# A nanobody at the surface of a sulfur carrier protein

The target is the molybdopterin synthase sulfur carrier subunit from Pezizomycotina: MSTFQIHYFASASTYTGRNTESLPAPLPLSSLFDTLEAKYPGIKEKVLSSCSISLGDEYVDLVSDGEKSGNEGLLIQGGDEVAIIPPVSSG

The starting binder is a nanobody of 125 residues: EVQLVESGGGVVQPGGSLRLSCAASGFAISSQAMYWYRQAAGIERELIAAIDRDGGLWYVDSVKGRFTISRDNSENTMYLQMNSLRAEDTGLYYCARTVRRPGPRPWGVRYYRSWGQGTLVTVSS

Predicted complex (target, then binder):
């Protein structure tokens, strides 16, 4: 079974209680937030709504409004590294 | 020139089976993740199955156990075997790959899909 590694920074780490964990791969990036919500109830609204996502060393835009986003169809594959990066200031 | 051509759609009774094909040209189908989407009337296109470079498989819950994605690298063709078809499976089925472009953020990327023209599957009694 393949897995990918996810890294939680700042408030994401606080909310999940973890710095990192492995999740089953492959997983569509469009499904990542729902997967995290199932594991950490409330995380979509409280953390993920304002965060940046990286895949490897590249930031990837997430857009929920349909299939014209640049992120649609992207698959997180086995061995990938994903980071959840909330904004540095909470305003 | 990269092209994706879907075929194998048709009319089938509930409980029936179809196998869709996605013939690719201009790139090796084994070199990247490949995807099946479907679009029912009045609904946005939905990702239903994917196969990664290493053969890892993903399925949306509504088709899990009924659909099987596969590829034949020697024919440069991806397949979707659809069993136990239901009325809600009716729709236009697309294969897709992604194209990677620089995104609007520094060090950012944006992914676009490259599509075939689709093949129609109608499940009706």
């Amino acid at each position: 079974m393949s897995t990918f590694q996810i890294h939680y920074f700042a408030s994401a780490s606080t909310y999940t209680g973890r710095n990192t964990e492995s999740l089953p791969a492959p997983l569509p990036l469009s499904s990542l937030f729902d997967t995290l919500e199932a594991k950490y109830p409330g995380i979509k609204e409280k953390v993920l709504s304002s965060c940046s996502i990286s895949l490897g060393d590249e930031y990837v835009d997430l857009v929920s409004d349909g299939e014209k986003s640049g992120n649609e169809g992207l698959l997180i594959q086995g061995g990938d590294e994903v980071a959840i990066i909330p904004p540095v200031s909470s305003g | 020139e990269v092209q994706l051509v879907e075929s194998g759609g048709g009319v089938v009774q509930p409980g029936g089976s179809l196998r869709l094909s996605c013939a690719a040209s201009g790139f090796a189908i084994s070199s990247q993740a490949m995807y099946w989407y479907r679009q029912a009337a009045g609904i946005e296109r939905e990702l239903i199955a994917a196969i990664d470079r290493d053969g890892g498989l993903w399925y949306v819950d509504s088709v899990k156990g009924r659909f099987t994605i596969s590829r034949d690298n020697s024919e440069n063709t991806m397949y979707l075997q659809m069993n136990s078809l239901r009325a809600e499976d009716t729709g236009l089925y697309y294969c897709a790959r992604t194209v990677r472009r620089p995104g609007p953020r520094p060090w950012g990327v944006r992914y676009y899909r490259s599509w075939g023209q689709g093949t129609l599957v109608t499940v009706s009694s």

The site combines target strand residues, including S52 and E58 to V60, with loops around P28, D61 and G70 to Q77. The nanobody's first two binding loops, CDR1 and CDR2, gather around target L75, with CDR2 also reaching target P28 and Q77. The long CDR3 pairs its backbone with the target strand at Y59.

Numbering runs sequentially along each chain, without an antibody scheme, and residues belong to the binder unless marked as the target's. All structures and binding effects here are computed, not measured, and may be mistaken. Each variant is made from the running best, initially the starting binder.

## CDR3 and its neighbours in CDR2

G108 only grazes target Y59, while R113 forms a salt bridge with target E72. If the binder carried G108W/R113D, would binding get stronger? No, it is predicted to weaken greatly. The variant has no reliable bound structure to inspect. Tryptophan may crowd the strand, or aspartate may repel target E72, but the two effects cannot be separated.

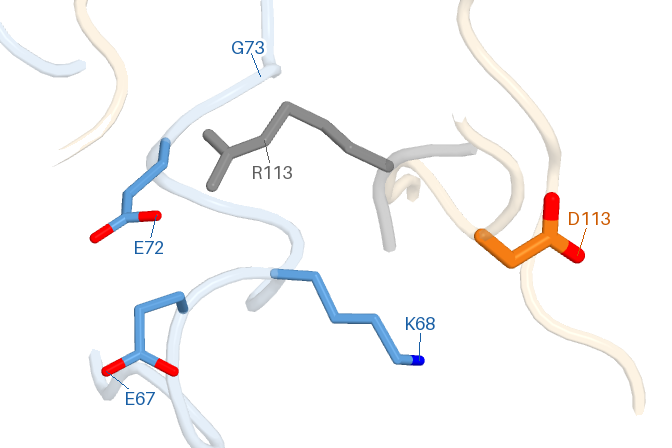
R113D near target E67, K68, E72 and G73, with the old side chain in gray, the new one in orange and target residues in blue. In every panel, a dashed line is a polar contact in that particular model; a bond that most other predictions lack is treated as absent in the text.

W107 makes a backbone-to-backbone hydrogen bond with target Y59. Does the W107Y variant bind more tightly than the running best? No, predicted binding is essentially unchanged. Tyrosine keeps the bond, and R110 now rests against target D61. A contact made through the backbone probably cares little which ring is attached.

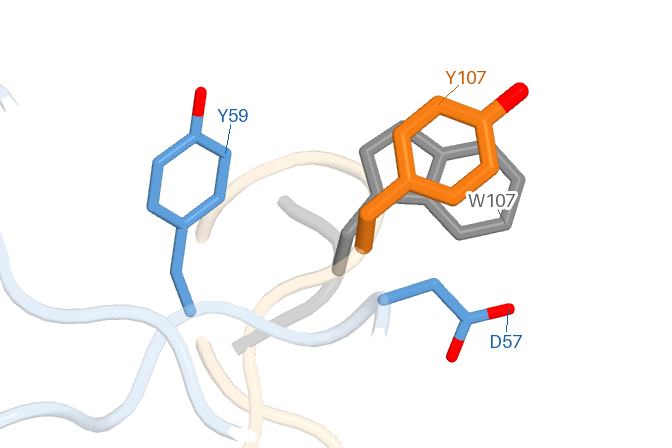
W107Y beside target D57 and Y59.

A50 sits against target L75, and R110 brushes target D61. What does A50Y/R110N do to recognition of the target? Predicted recognition suffers badly, and no dependable binding arrangement emerges. Tyrosine may be too large for alanine's space, and losing a positive charge near an acidic surface could also matter.

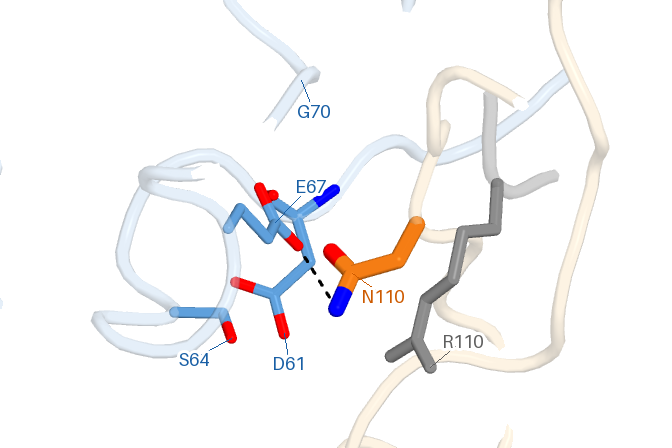
R110N with target D61, S64, E67 and G70.

G56 lightly touches target P26. V109 lies against target E58 and V60 and pairs its backbone with target Y59. Would G56W/V109N strengthen binding? No, modelled binding is far weaker, and the binder cannot be placed with confidence. Bulk in place of a flexible glycine, or a polar amide beside target V60, could each be responsible.

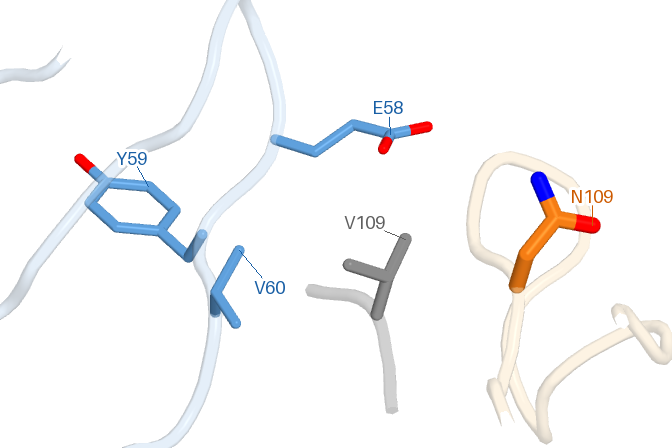
V109N near target E58, Y59 and V60, with the variant laid onto the earlier design's pose.

P104 rests on target D61, the residue that R110 skims. Does P104N/R110T bind more tightly? No, the prediction is about the same. N104 makes a backbone hydrogen bond to target D61, and T110 has only glancing contact with target D61, V63 and N71. Neither original side chain seems essential here. The starting binder remains the running best.

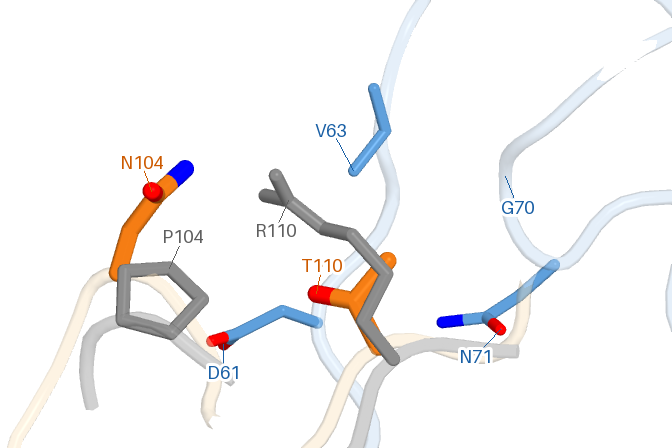
R110T and P104N with target D61, V63, G70 and N71.

## CDR1, CDR2 and the loop around target Q77

D54 has no lasting contact with the target. How does D54N affect recognition? Predicted recognition improves, and this variant becomes the running best.

N54 hydrogen bonds to the backbone of target G78. Next door, R53 gains a hydrogen bond to target Q77 and a salt bridge with target D80, while Y111 gains a hydrogen bond to target E58. Asparagine is nearly the same shape as aspartate, but it is neutral and can donate a hydrogen bond. Removing the negative charge probably also eases the approach to target D80.

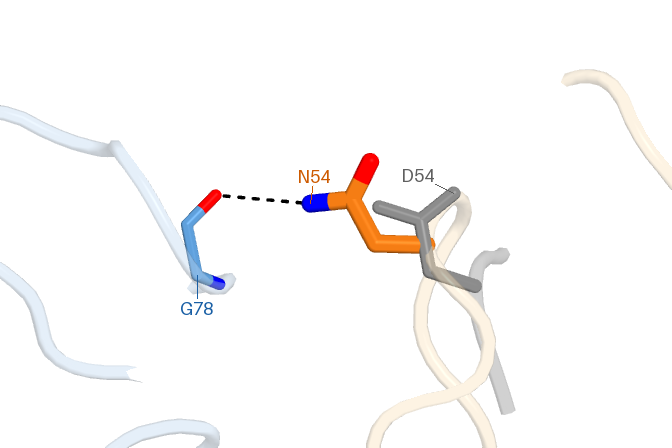
D54N beside target G78.

Y35 lies against target L75 and bonds to its backbone, and R53 now engages target Q77 and D80. Would binding get stronger with Y35W/R53Q? No, it is expected to weaken. W35 spreads across target P28, G73, L74 and L75, but without tyrosine's hydrogen bond. Q53 keeps a bond to target Q77 and loses the salt bridge, while D52 and N54 both let go of target G78. The wider packing apparently fails to make up for the lost polar contacts.

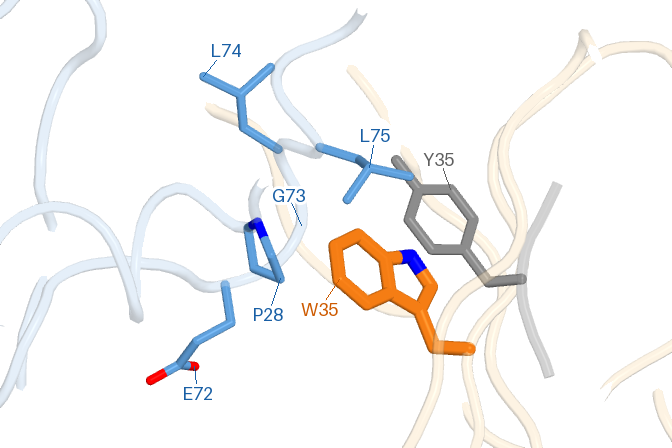
Y35W among target P28, E72, G73, L74 and L75.

## The target strand and its flanking loops

G56 is just within reach of target P26, while R105 hydrogen bonds to target S52 and forms a salt bridge with target D61. Does G56N/R105V bind more tightly than the running best? No, predicted binding is much weaker. N56 settles against target P26, but V105 makes no steady contact, and N54 loses its bond to target G78. The cost could come from the missing charge pair, a disturbed CDR2, or both.

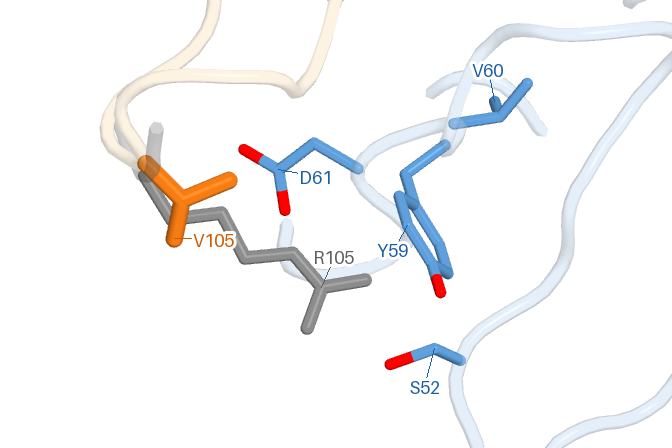
R105V with target S52, Y59, V60 and D61.

I51 hardly meets target L75. Y111 lies across target V60 and L74, with hydrogen bonds to target E58 and N71. What is the effect of I51V/Y111V on recognition? It is predicted to suffer. V51 stays as marginal as isoleucine, and V111 retains only the contact with target L74. Losing the ring that spans two hydrophobic residues is the likelier cause, although neither replacement is tested alone.

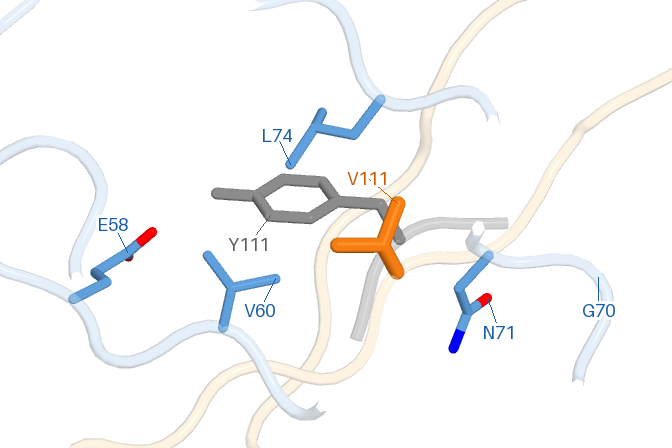
Y111V with target E58, V60, G70, N71 and L74.

G108 skims target Y59, and in the running best R113 bonds to the backbone of target E72 and leans on target G73. If the binder carried G108Y/R113S, would binding get stronger? Yes, it is predicted to strengthen, and both replacements join D54N in the running best.

Y108 hydrogen bonds to target S52 and lies against target Y59 and D61, while S113 only brushes target E72. Some of this is an exchange, since R105 releases target S52 and P104 leaves target D61. A salt bridge between E44 and target K68 also disappears. These contacts alone do not reveal which replacement helps.

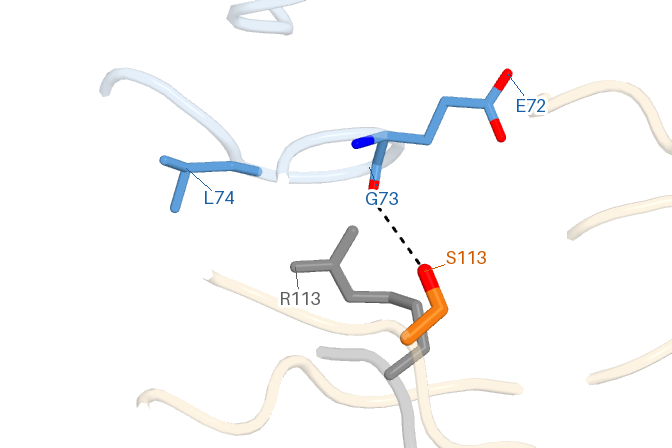
R113S beside target E72, G73 and L74.

Y108 now touches target S52, Y59 and D61. Does restoring glycine with Y108G give tighter binding? No, computed binding is essentially unchanged, and the running best keeps Y108. Glycine scarcely reaches the target, but P104 and R105 recover their contacts, while R110 loses its hold on target D61. The loop seems to have two comparable ways of covering this patch. That points to R113S as the main source of the preceding gain, despite serine's sparse contacts.

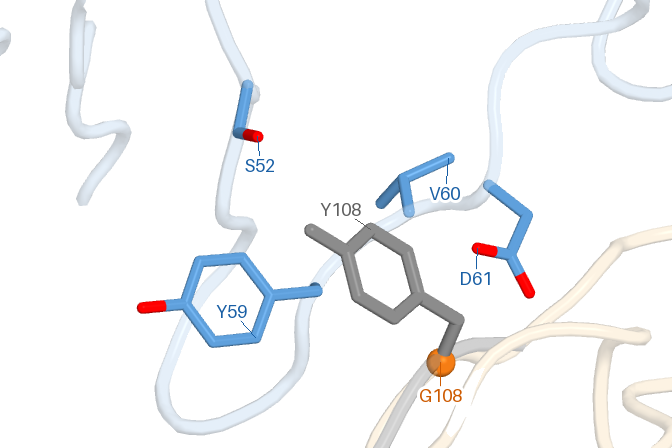
Y108G with target S52, Y59, V60 and D61.

With Y108 on that same patch and S113 just touching target E72, how does Y108N/S113R change recognition? Modelled recognition gets worse. N108 merely grazes target Y59, and R105 loses its salt bridge with target D61. R113 rests on target G73 and bonds to its backbone. Since the tyrosine can be removed at little cost, the returning arginine is a reasonable suspect, though asparagine may bring a penalty of its own.

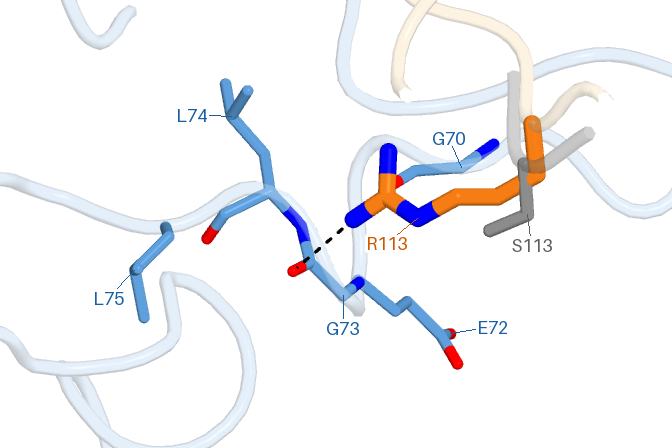
S113R with target G70, E72, G73, L74 and L75.

V109 contacts target E58 and pairs its backbone with target Y59 and D61. Y111 covers target V60 and L74 and hydrogen bonds to target E58, G70 and N71. Would V109W/Y111F strengthen binding? No, it is expected to stay about the same. W109 preserves valine's contacts, and F111 keeps the hydrophobic packing without the hydrogen bonds. This suggests that backbone pairing matters more than size at 109, and the ring more than the hydroxyl at 111.

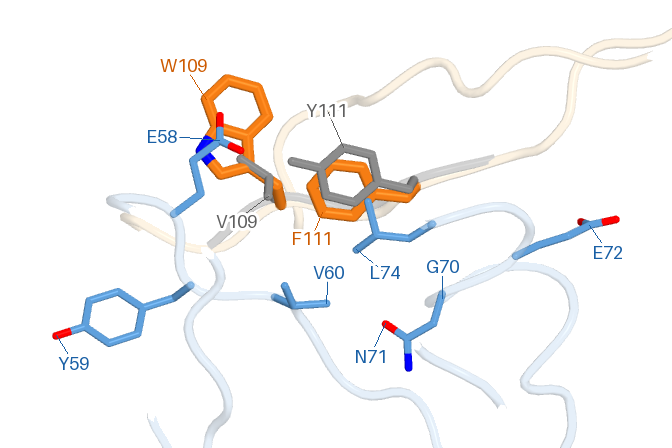
Y111F and V109W with target E58 to V60, G70 to E72, and L74.

## The target's proline patch and its E72 to D80 stretch

G56 sits at the edge of target P26, and W58 lies over target P26 and P28. Does G56S/W58F bind more tightly than the running best? No, predicted binding is weaker. S56 presses against target P26, while F58 holds only target P28. The smaller ring may cover the prolines less well, or CDR2 may need the backbone freedom of glycine.

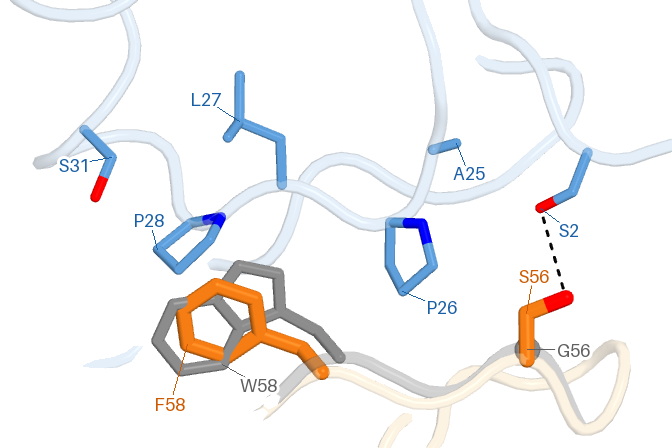
W58F and G56S with target S2, A25 to P28, and S31.

W58 spans those two prolines, whereas W107 now only brushes target E58 and Y59. What does W58Y/W107G do to recognition? It looks essentially the same in the prediction. Y58 contacts target P28, and G107 grazes target Y59, so a large side chain at 107 appears dispensable. Tyrosine gives up target P26 just as phenylalanine does, which shifts suspicion in the previous variant toward G56S without settling the matter.

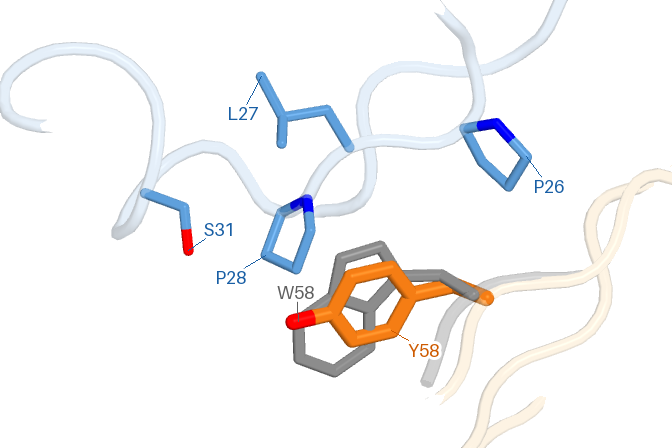
W58Y beside target P26, L27, P28 and S31.

S113 makes only faint contact with target E72. Would S113P make binding stronger? No, modelled binding stays about the same, so serine remains for now. Proline touches target E72 just as lightly, and Y111 picks up a contact with target N71. The position seems to accept a compact residue with or without a hydroxyl.

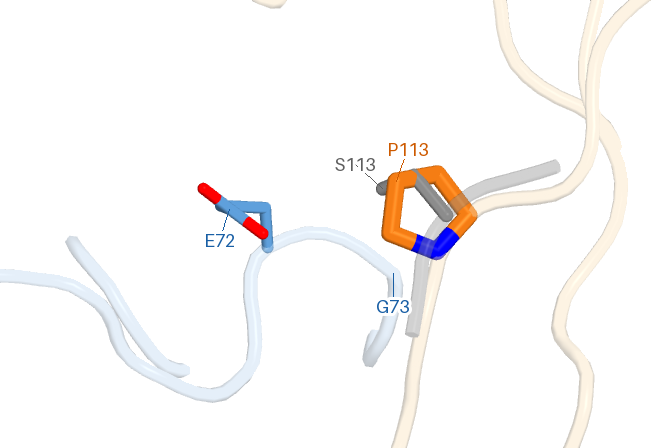
S113P beside target E72 and G73.

R53 lies along target Q77, hydrogen bonds to it and pairs with target D80, while W58 covers target P26 and P28. Does R53L/W58V bind more tightly? No, it is predicted to bind far more weakly. L53 keeps only the backbone bond to target Q77, and D52 loses its bond to target G78. V58 still reaches both prolines, but lacks the flat aromatic face that often suits proline rings. Both losses may contribute.

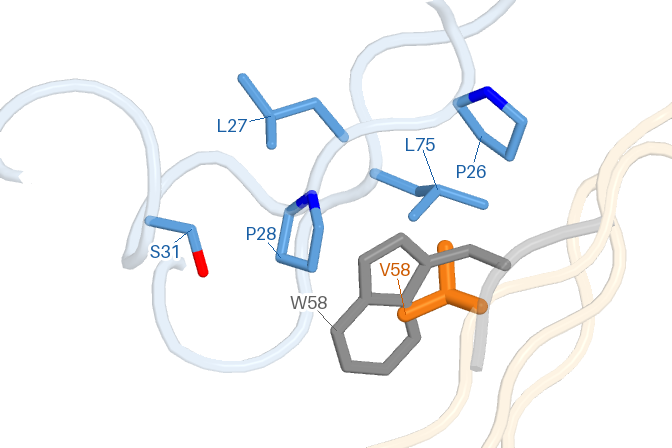
W58V with target P26, L27, P28, S31 and L75.

How does R53Q alone, replacing the arginine that engages target Q77 and D80, affect recognition? Predicted recognition suffers. Glutamine retains just the backbone bond to target Q77. The salt bridge is gone, and both D52 and N54 lose their bonds to target G78. Arginine therefore appears to hold its neighbours in place as well as pairing charges. This replacement could also be enough to explain the earlier Y35W/R53Q result.

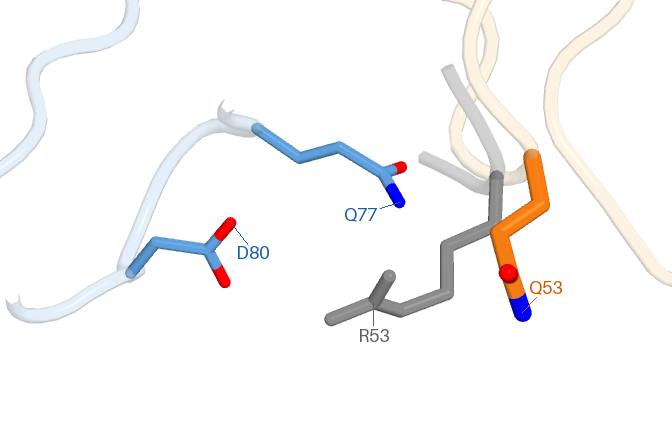
R53Q beside target Q77 and D80.

In the running best, Y35 rests on target G73 and L75 and bonds to both backbones, while S113 skims target E72. If the binder carried Y35N/S113P, would binding get stronger? Yes, predicted binding strengthens, and both replacements are kept.

N35 retains only the bond to target G73, and P113 now sits against target E72. Elsewhere, A33 meets target Q77, framework Y37 rests on target E72, and R110 gains a salt bridge with target D65. Because S113P alone changes little, the gain probably comes from Y35N or from the combination. A smaller side chain at 35 may let the surrounding surface settle closer.

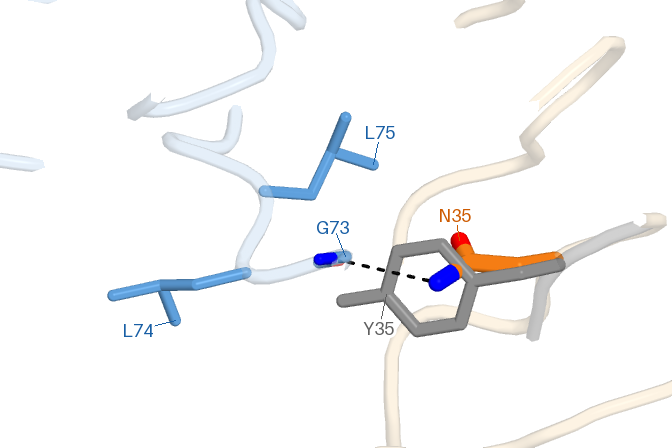
Y35N with target G73, L74 and L75.

## The whole interface

The best design overall carries Y35N/D54N/G108Y/R113P relative to the start. Its predicted binding is far better than the starting binder's, and its interface is modelled with moderate confidence.

Its sequence is: EVQLVESGGGVVQPGGSLRLSCAASGFAISSQAMNWYRQAAGIERELIAAIDRNGGLWYVDSVKGRFTISRDNSENTMYLQMNSLRAEDTGLYYCARTVRRPGPRPWYVRYYPSWGQGTLVTVSS

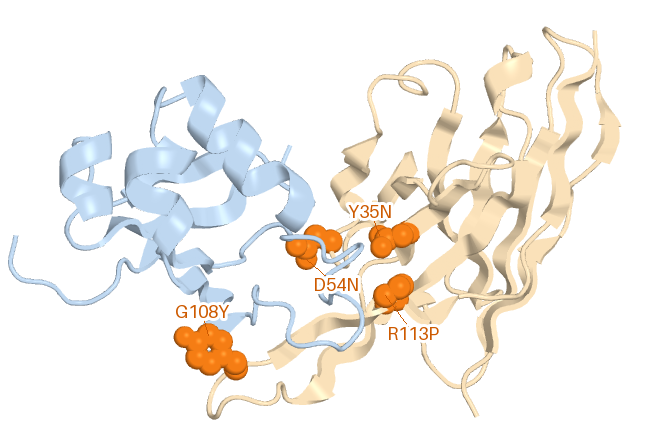
The final complex, with the target in pale blue, the binder in pale orange and side chains that differ from the start as orange spheres.

In CDR2, the predictions favor arginine at 53, reaching target Q77 and D80, and neutral asparagine at 54, bonding to target G78. Both preferences rest on single replacements. Paired replacements suggest keeping an aromatic ring at 58 against target P28, with tryptophan or tyrosine both acceptable.

In CDR3, they favor backbone pairing with the target strand at 109, where valine and tryptophan both serve, and an aromatic ring at 111 over target V60 and L74. R100, R105 and R110 complement the target's acidic surface, although none is tested alone and R110 appears replaceable in the starting binder. Positions 107 and 108 each tolerate glycine or tyrosine. Near target E72 to L75, compact residues fare best: serine or proline at 113 and, alongside that proline, asparagine at 35.

The predictions argue against removing R53 or placing a negative charge at 54. More tentatively, since these changes only appear in pairs, they disfavor replacing G56, adding bulk at 50, putting asparagine at 109 or aspartate at 113, and shrinking 58, 105 or 111 to valine.